# Redesigning an antibody Fv against a DUF2267 protein

The target was a DUF2267 domain-containing protein from Actinomycetes.

Target sequence: MQYDEFITSVGARGVPREEADTLTHATLRVLAERLTGGEAHDLRAQLPGELQADLIPPTPEAEPFGPAEFAQRVARQAKTEEADARQGMVAVLATTQDAVEPGEFDDVLAQLGREYAELIGSAR

Starting Fv, with each chain numbered sequentially: VH: QVQLVQSGAEVKKPGASVKVSCKAFGYTFTDHYIHWVRQAPGQGLEWVGWIDFDNGETNYAQKFQGRVTMTRDTSISTAYMELSRLRSDDTAVYYCARSIKNPGDDLPLNYWGQGTMVTVSS VL: DIQMTQSPSSVSASVGDRVTIACRASQSTDNELNWYQQRPGKAPQLLIYADSILKSGVPSRFSGSGSGTDFTLTINSLQPEDFATYYCQQSYGGRLTFGGGTKLEIK

A model of the two together, with the target as the first chain:
Amino acid sequence: MQYDEFITSVGARGVPREEADTLTHATLRVLAERLTGGEAHDLRAQLPGELQADLIPPTPEAEPFGPAEFAQRVARQAKTEEADARQGMVAVLATTQDAVEPGEFDDVLAQLGREYAELIGSAR
Amino acid sequence: QVQLVQSGAEVKKPGASVKVSCKAFGYTFTDHYIHWVRQAPGQGLEWVGWIDFDNGETNYAQKFQGRVTMTRDTSISTAYMELSRLRSDDTAVYYCARSIKNPGDDLPLNYWGQGTMVTVSS
Amino acid sequence: DIQMTQSPSSVSASVGDRVTIACRASQSTDNELNWYQQRPGKAPQLLIYADSILKSGVPSRFSGSGSGTDFTLTINSLQPEDFATYYCQQSYGGRLTFGGGTKLEIK
Repeated sequence: MQYDEFITSVGARGVPREEADTLTHATLRVLAERLTGGEAHDLRAQLPGELQADLIPPTPEAEPFGPAEFAQRVARQAKTEEADARQGMVAVLATTQDAVEPGEFDDVLAQLGREYAELIGSAR
Repeated sequence: QVQLVQSGAEVKKPGASVKVSCKAFGYTFTDHYIHWVRQAPGQGLEWVGWIDFDNGETNYAQKFQGRVTMTRDTSISTAYMELSRLRSDDTAVYYCARSIKNPGDDLPLNYWGQGTMVTVSS
Repeated sequence: DIQMTQSPSSVSASVGDRVTIACRASQSTDNELNWYQQRPGKAPQLLIYADSILKSGVPSRFSGSGSGTDFTLTINSLQPEDFATYYCQQSYGGRLTFGGGTKLEIK
């Protein structure tokens, strides 16, 4: 999936086009904090080149926070309201699932857990 | 594209040891466990243990503590399980399987080897 | 360690039937349940993880549900390839436990 296609898909999930770029980068940077380094490495290799730097973990160790904290971190990075960040988070994670090999995102979801999967799988 | 390929069938006498290998192919990352699971003929699945492929740390089921040793060679992407003091009820298919390492302690086995039959007979 | 009790141990059913398989954990934790399918002569394959997430490529006629200690696998409209043995599994304290298995046979 190319970068423009990725951003268009995020927008199609209810994210305003003018926010889609910012929420995409912010969400992937927070995801890099949440995943182990091996999962982040595998995932970023399948994303558009413009997004790969976002999935470089800032520390060696993953932080196992839940979806509420995830959304708060996205809001801080994107400088948006938490509700908009939560919508952007769901849209970006769902678009990431579509962009990568299905088995790769199974590994990501296994690490994230059921709460995240309910948010992404329903795409509501 | 991840594939786990195991060594061939073994026939052993009681009291001997067996060492089974599991080689990973395709894109295999650090931050995973290799598990060993066995299945006696006509029986269910029994977890033997796992090895952390990065640092060599192991975790064995209590039943196998003292008889099993798991090792790995990262240079050839291969894990090993050695079971000692074999007896007839160790006759089983031995599978290797992969999970992520998960801070949340949930370890689904998402890739499996083809299995290695180990027969222990006098 | 957690013990997993799986029922029934076997079930006979026809193509097109709906089948429900139960799995009970010996204690309630925050841990998630996984389901595996094993066709005769083959290695097990992950079918469902995190209680209810279908592994990629698994048909939508499969579903998982439950929480706490009680979990179910449901197969709607059985197909010929669904006749296999099914196992549940949980992890706790870094250790894995499988249920005893449910053999699904053609009637």

All structures and binding outcomes described here were computed, not measured.

## Trial 1

Heavy-chain D31N + P108V + light-chain L96A gave a poorer predicted binder than the starting design. Heavy-chain D31, in CDR-H1, had hydrogen-bonded to the backbone of target G38, whereas the other two residues, in CDR-H3 and CDR-L3, had made little or no contact. The variant could not be placed reliably, so disruption of that bond remained only a possible cause.

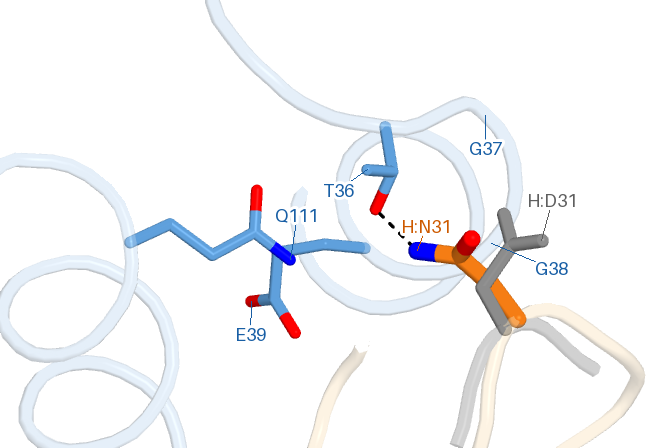
Heavy-chain D31N near target T36, G38 and E39, with the old side chain gray, the new one orange and the target blue. Each close-up shows one of several predicted models, with close polar atoms joined by dashes; some don't hold up in repeat predictions, and the text doesn't count them.

## Trial 2

Heavy-chain I100V + N102P + light-chain K55L also came out behind the start in the prediction. In CDR-H3, I100 had rested against target D107, A110 and Q111, and N102 had hydrogen-bonded to the A110 backbone. Light-chain K55 had only grazed target D106. Proline's inability to donate a hydrogen bond may have mattered, but no dependable pose emerged to check this.

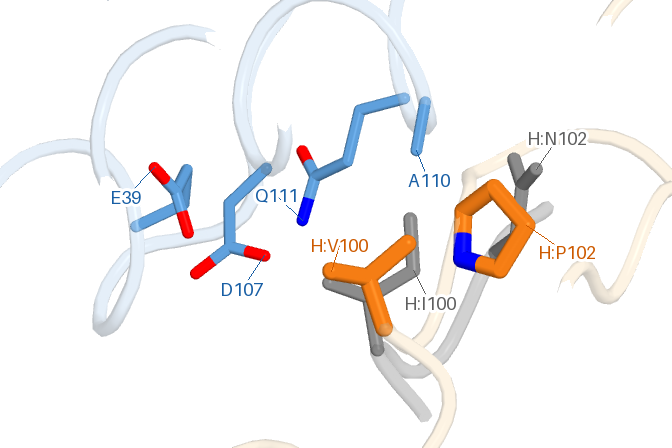
Heavy-chain I100V + N102P beside target D107, A110 and Q111.

## Trial 3

With heavy-chain F29K + Y111N + light-chain K55R, the Fv was far less likely to bind, by the model. Heavy-chain F29 had lain against target G38, H41 and D42, while the other two positions were peripheral. Replacing an aromatic ring with a flexible, charged chain plausibly spoiled the fit to this helix, although the new contacts were uncertain.

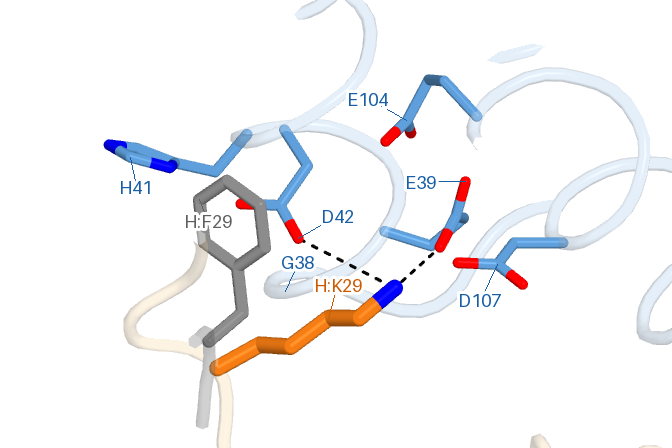
Heavy-chain F29K with target G38, H41 and D42.

## Trial 4

The single swap light-chain I53N underperformed the start in silico. The CDR-L2 isoleucine had covered target L109 and A117, and the variant found no convincing placement. A polar amide was probably a poor partner for this hydrophobic patch.

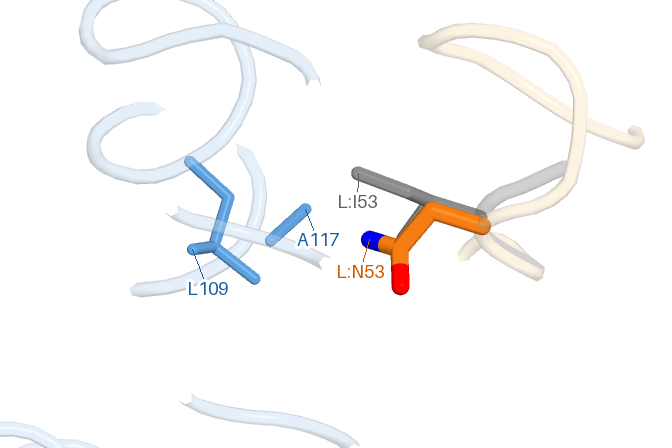
Light-chain I53N next to target L109 and A117.

## Trial 5

Heavy-chain Y111D + light-chain Y49K + S56A came out far behind in the prediction. Light-chain Y49, a framework residue, and S56, in CDR-L2, had both hydrogen-bonded to target D106, and the tyrosine had also packed against D106, L109 and A110. The swaps removed both hydroxyls and put an acid at a heavy-chain position bordering target D107. Either change could have hurt, and the pose was too uncertain to separate them.

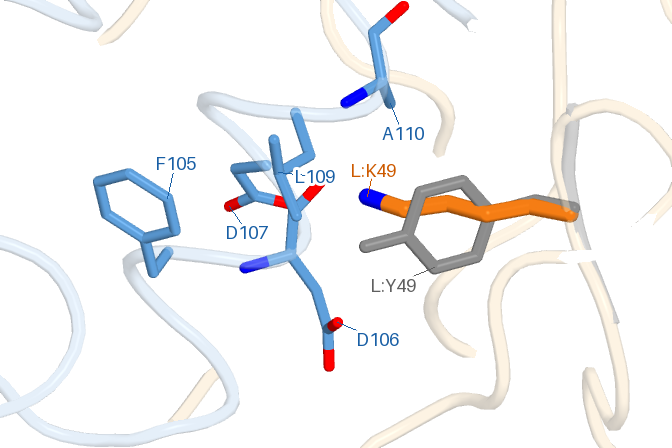
Light-chain Y49K, laid onto the starting pose, with target D106, L109 and A110.

## Trial 6

Heavy-chain Y111H + light-chain S52D + S56Y produced a poorer predicted binder, leaving the start as the current lead. Only light-chain S56 had been closely engaged, sitting against target P102 and bonding to D106 through both backbone and side chain. Tyrosine may have been too bulky there, though the variant's own contacts could not be established.

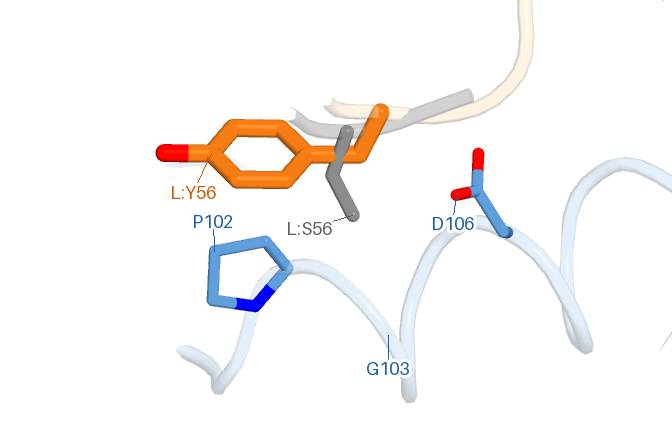
Light-chain S56Y near target P102, G103 and D106.

## Trial 7

Heavy-chain G104N outperformed the start in silico and became the current lead. Neither glycine nor asparagine at this CDR-H3 position contacted the target consistently. Elsewhere, heavy-chain N102 gained packing against target Q111, and light-chain A50 lost its contact with target R114. Replacing glycine may have restrained the loop, but direct contacts did not explain the gain.

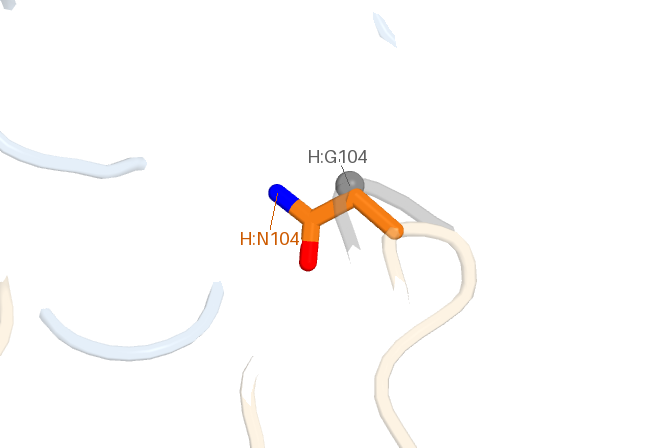
Heavy-chain G104N, with no target residue close enough to draw.

## Trial 8

Heavy-chain T30K + light-chain Y49V + I53L made a far poorer predicted binder than the current lead. Heavy-chain T30 had touched target G38, and light-chain I53 had covered target L109 and A117. Valine at light-chain 49 could supply neither the tyrosine's bond to target D106 nor its broad ring. That loss was a plausible cause, consistent with trial 5, but the swap was not isolated and the pose was unreliable.

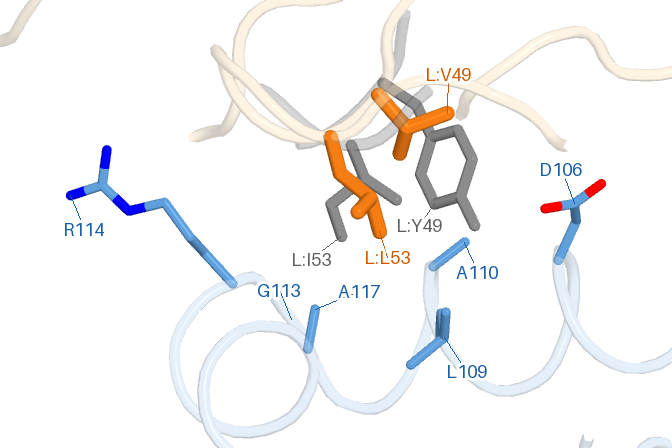
Light-chain Y49V + I53L, laid onto the earlier design's pose, with target D106, L109, A110 and A117.

## Trial 9

Heavy-chain T28N + D31H + light-chain N31G came out ahead in the prediction, and all three swaps were carried forward. Heavy-chain H31 still lay against target G38 but lacked the aspartate's hydrogen bond to its backbone. The other two positions made no stable contact before or after, and heavy-chain N102 lost its packing against target Q111. The contacts left this improvement unexplained.

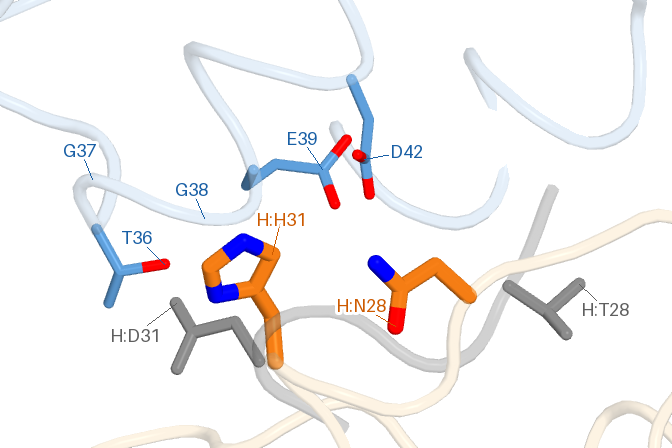
Heavy-chain T28N + D31H near target G38, E39 and D42.

## Trial 10

Adding heavy-chain I100V + P108V + light-chain I53V made the Fv more likely to bind, by the model, and this variant became the current lead. Heavy-chain V100 kept contact with target D107 and A110 while exchanging Q111 for E39. Heavy-chain V108, like the proline, only brushed A110, and light-chain V53 stayed hydrophobic but scarcely reached target L109 and A117.

Heavy-chain H31 gained hydrogen bonds to target D42 and the G38 backbone, and the heavy-chain K101 backbone bonded to target Q111, although neighboring P103 lost contact with target T36. The smaller side chains may have let the loops settle differently. Both heavy-chain swaps had appeared in losing combinations earlier, so those results had not ruled them out individually.

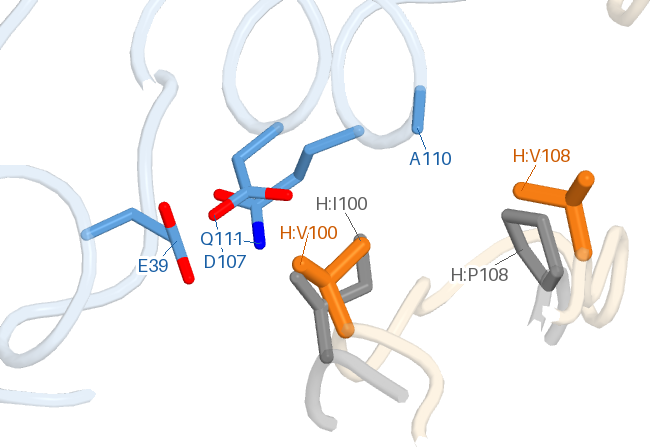
Heavy-chain I100V + P108V with target E39, D107, A110 and Q111.

## Trial 11

Heavy-chain N28T + H31N + light-chain G31N greatly underperformed the current lead in silico. Heavy-chain N31 bonded to target T36 and still touched G38, but lost the histidine's bonds to G38 and D42. On the light chain, the backbone bonds from positions 30 and 31 to target R114 disappeared, perhaps because glycine had allowed a favorable CDR-L1 shape. Heavy-chain 28 stayed out of steady contact, and new light-chain contacts with target A123 and R124 evidently did not compensate.

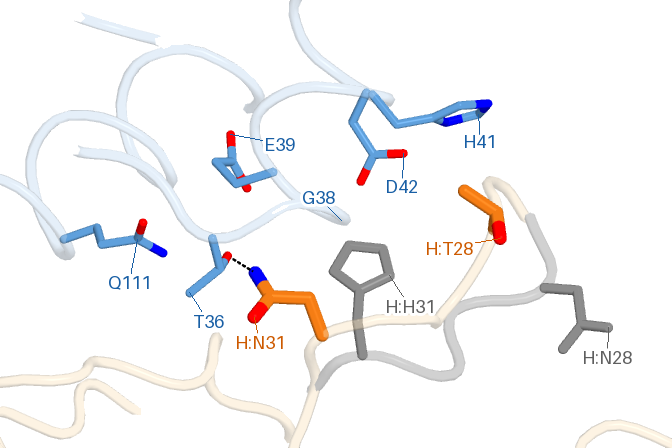
Heavy-chain N28T + H31N near target T36, G38 and D42.

## Trial 12

The variant with heavy-chain N104I + Y111N + light-chain S56K was a much poorer predicted binder. Heavy-chain I104 gained packing against target P64, while N111 lost the tyrosine's glancing contact with target G103 and D107. Light-chain K56 retained contact with target P102 and its backbone bond to D106, but not the serine's side-chain bond. A short hydroxyl may have suited that aspartate better than a long, oppositely charged side chain, though Y111N could also have contributed.

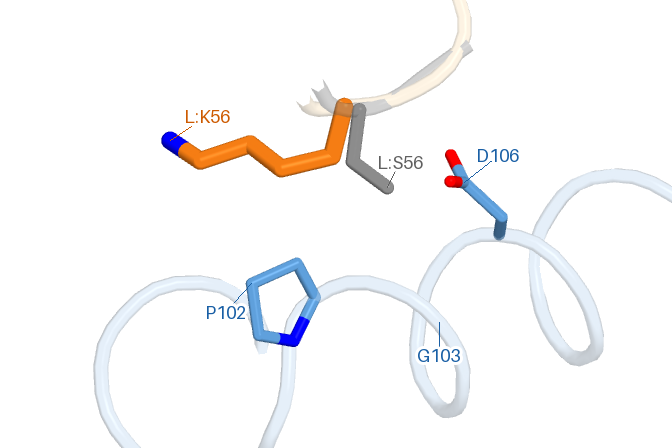
Light-chain S56K beside target P102, G103 and D106.

## Trial 13

Heavy-chain F53P yielded a better predicted binder and became the current lead. This CDR-H2 position had no lasting target contact with either residue. In CDR-H1, however, N28 gained a hydrogen bond to target D42, and H31 gained packing against target H41 and D42. The benefit was therefore probably indirect, arising from a shift in the neighboring loop.

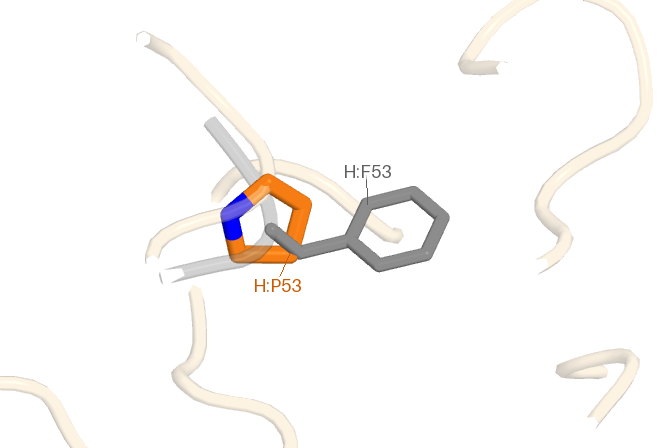
Heavy-chain F53P, with no target residue near enough to be shown.

## Trial 14

Heavy-chain H31R + R98N + light-chain K55V fell far behind in the prediction and was not kept. Heavy-chain R31 touched target G38 and H41 but lost the histidine's hydrogen bonds, and heavy-chain N28 no longer bonded to target D42. R98N removed the CDR-H3 salt bridge to target D107, while light-chain 55 remained marginal. Either heavy-chain swap could have accounted for the decline.

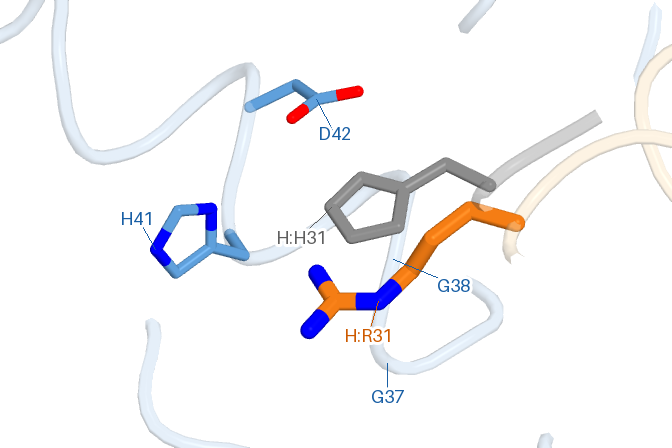
Heavy-chain H31R with target G38, H41 and D42.

## The final design and the target's preferences

The trial 13 design was the best overall and a far better predicted binder than the start. It carried heavy-chain T28N + D31H + F53P + I100V + G104N + P108V and light-chain N31G + I53V, and its interface was modelled with confidence.

Final sequence: VH: QVQLVQSGAEVKKPGASVKVSCKAFGYNFTHHYIHWVRQAPGQGLEWVGWIDPDNGETNYAQKFQGRVTMTRDTSISTAYMELSRLRSDDTAVYYCARSVKNPNDDLVLNYWGQGTMVTVSS VL: DIQMTQSPSSVSASVGDRVTIACRASQSTDGELNWYQQRPGKAPQLLIYADSVLKSGVPSRFSGSGSGTDFTLTINSLQPEDFATYYCQQSYGGRLTFGGGTKLEIK

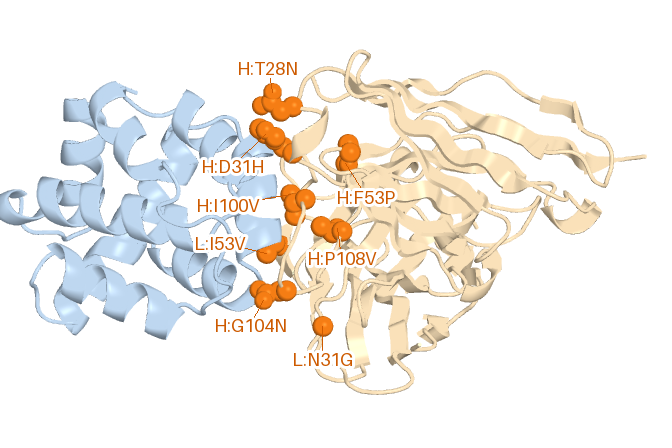
The final complex, with the target pale blue, the binder pale orange and the side chains that differ from the start as orange spheres.

The predictions favored a binder that gripped the target from P102 to R114 and gave its charged interface residues well-placed partners. Target D106 took hydroxyls from light-chain Y49 and S56, and target D107 paired with heavy-chain R98 and N110. Target R114 met light-chain D51 and the CDR-L1 backbone around G31. In the heavy chain, a compact hydrophobic residue at 100 covered target A110, K101 and N102 hydrogen-bonded to the same helix, and P103 rested on target A62 and P64.

At target G38, H41 and D42, the model preferred heavy-chain H31, which could both pack and hydrogen-bond, supported by the amide of N28. Heavy-chain P53 and N104 appeared to help indirectly. The clearest swap to avoid was polar asparagine at light-chain 53. Replacing light-chain Y49 or S56, replacing heavy-chain F29, R98, N102 or Y111, and placing asparagine or arginine at heavy-chain 31 were also disfavored in the predictions, although each was tested only alongside other swaps.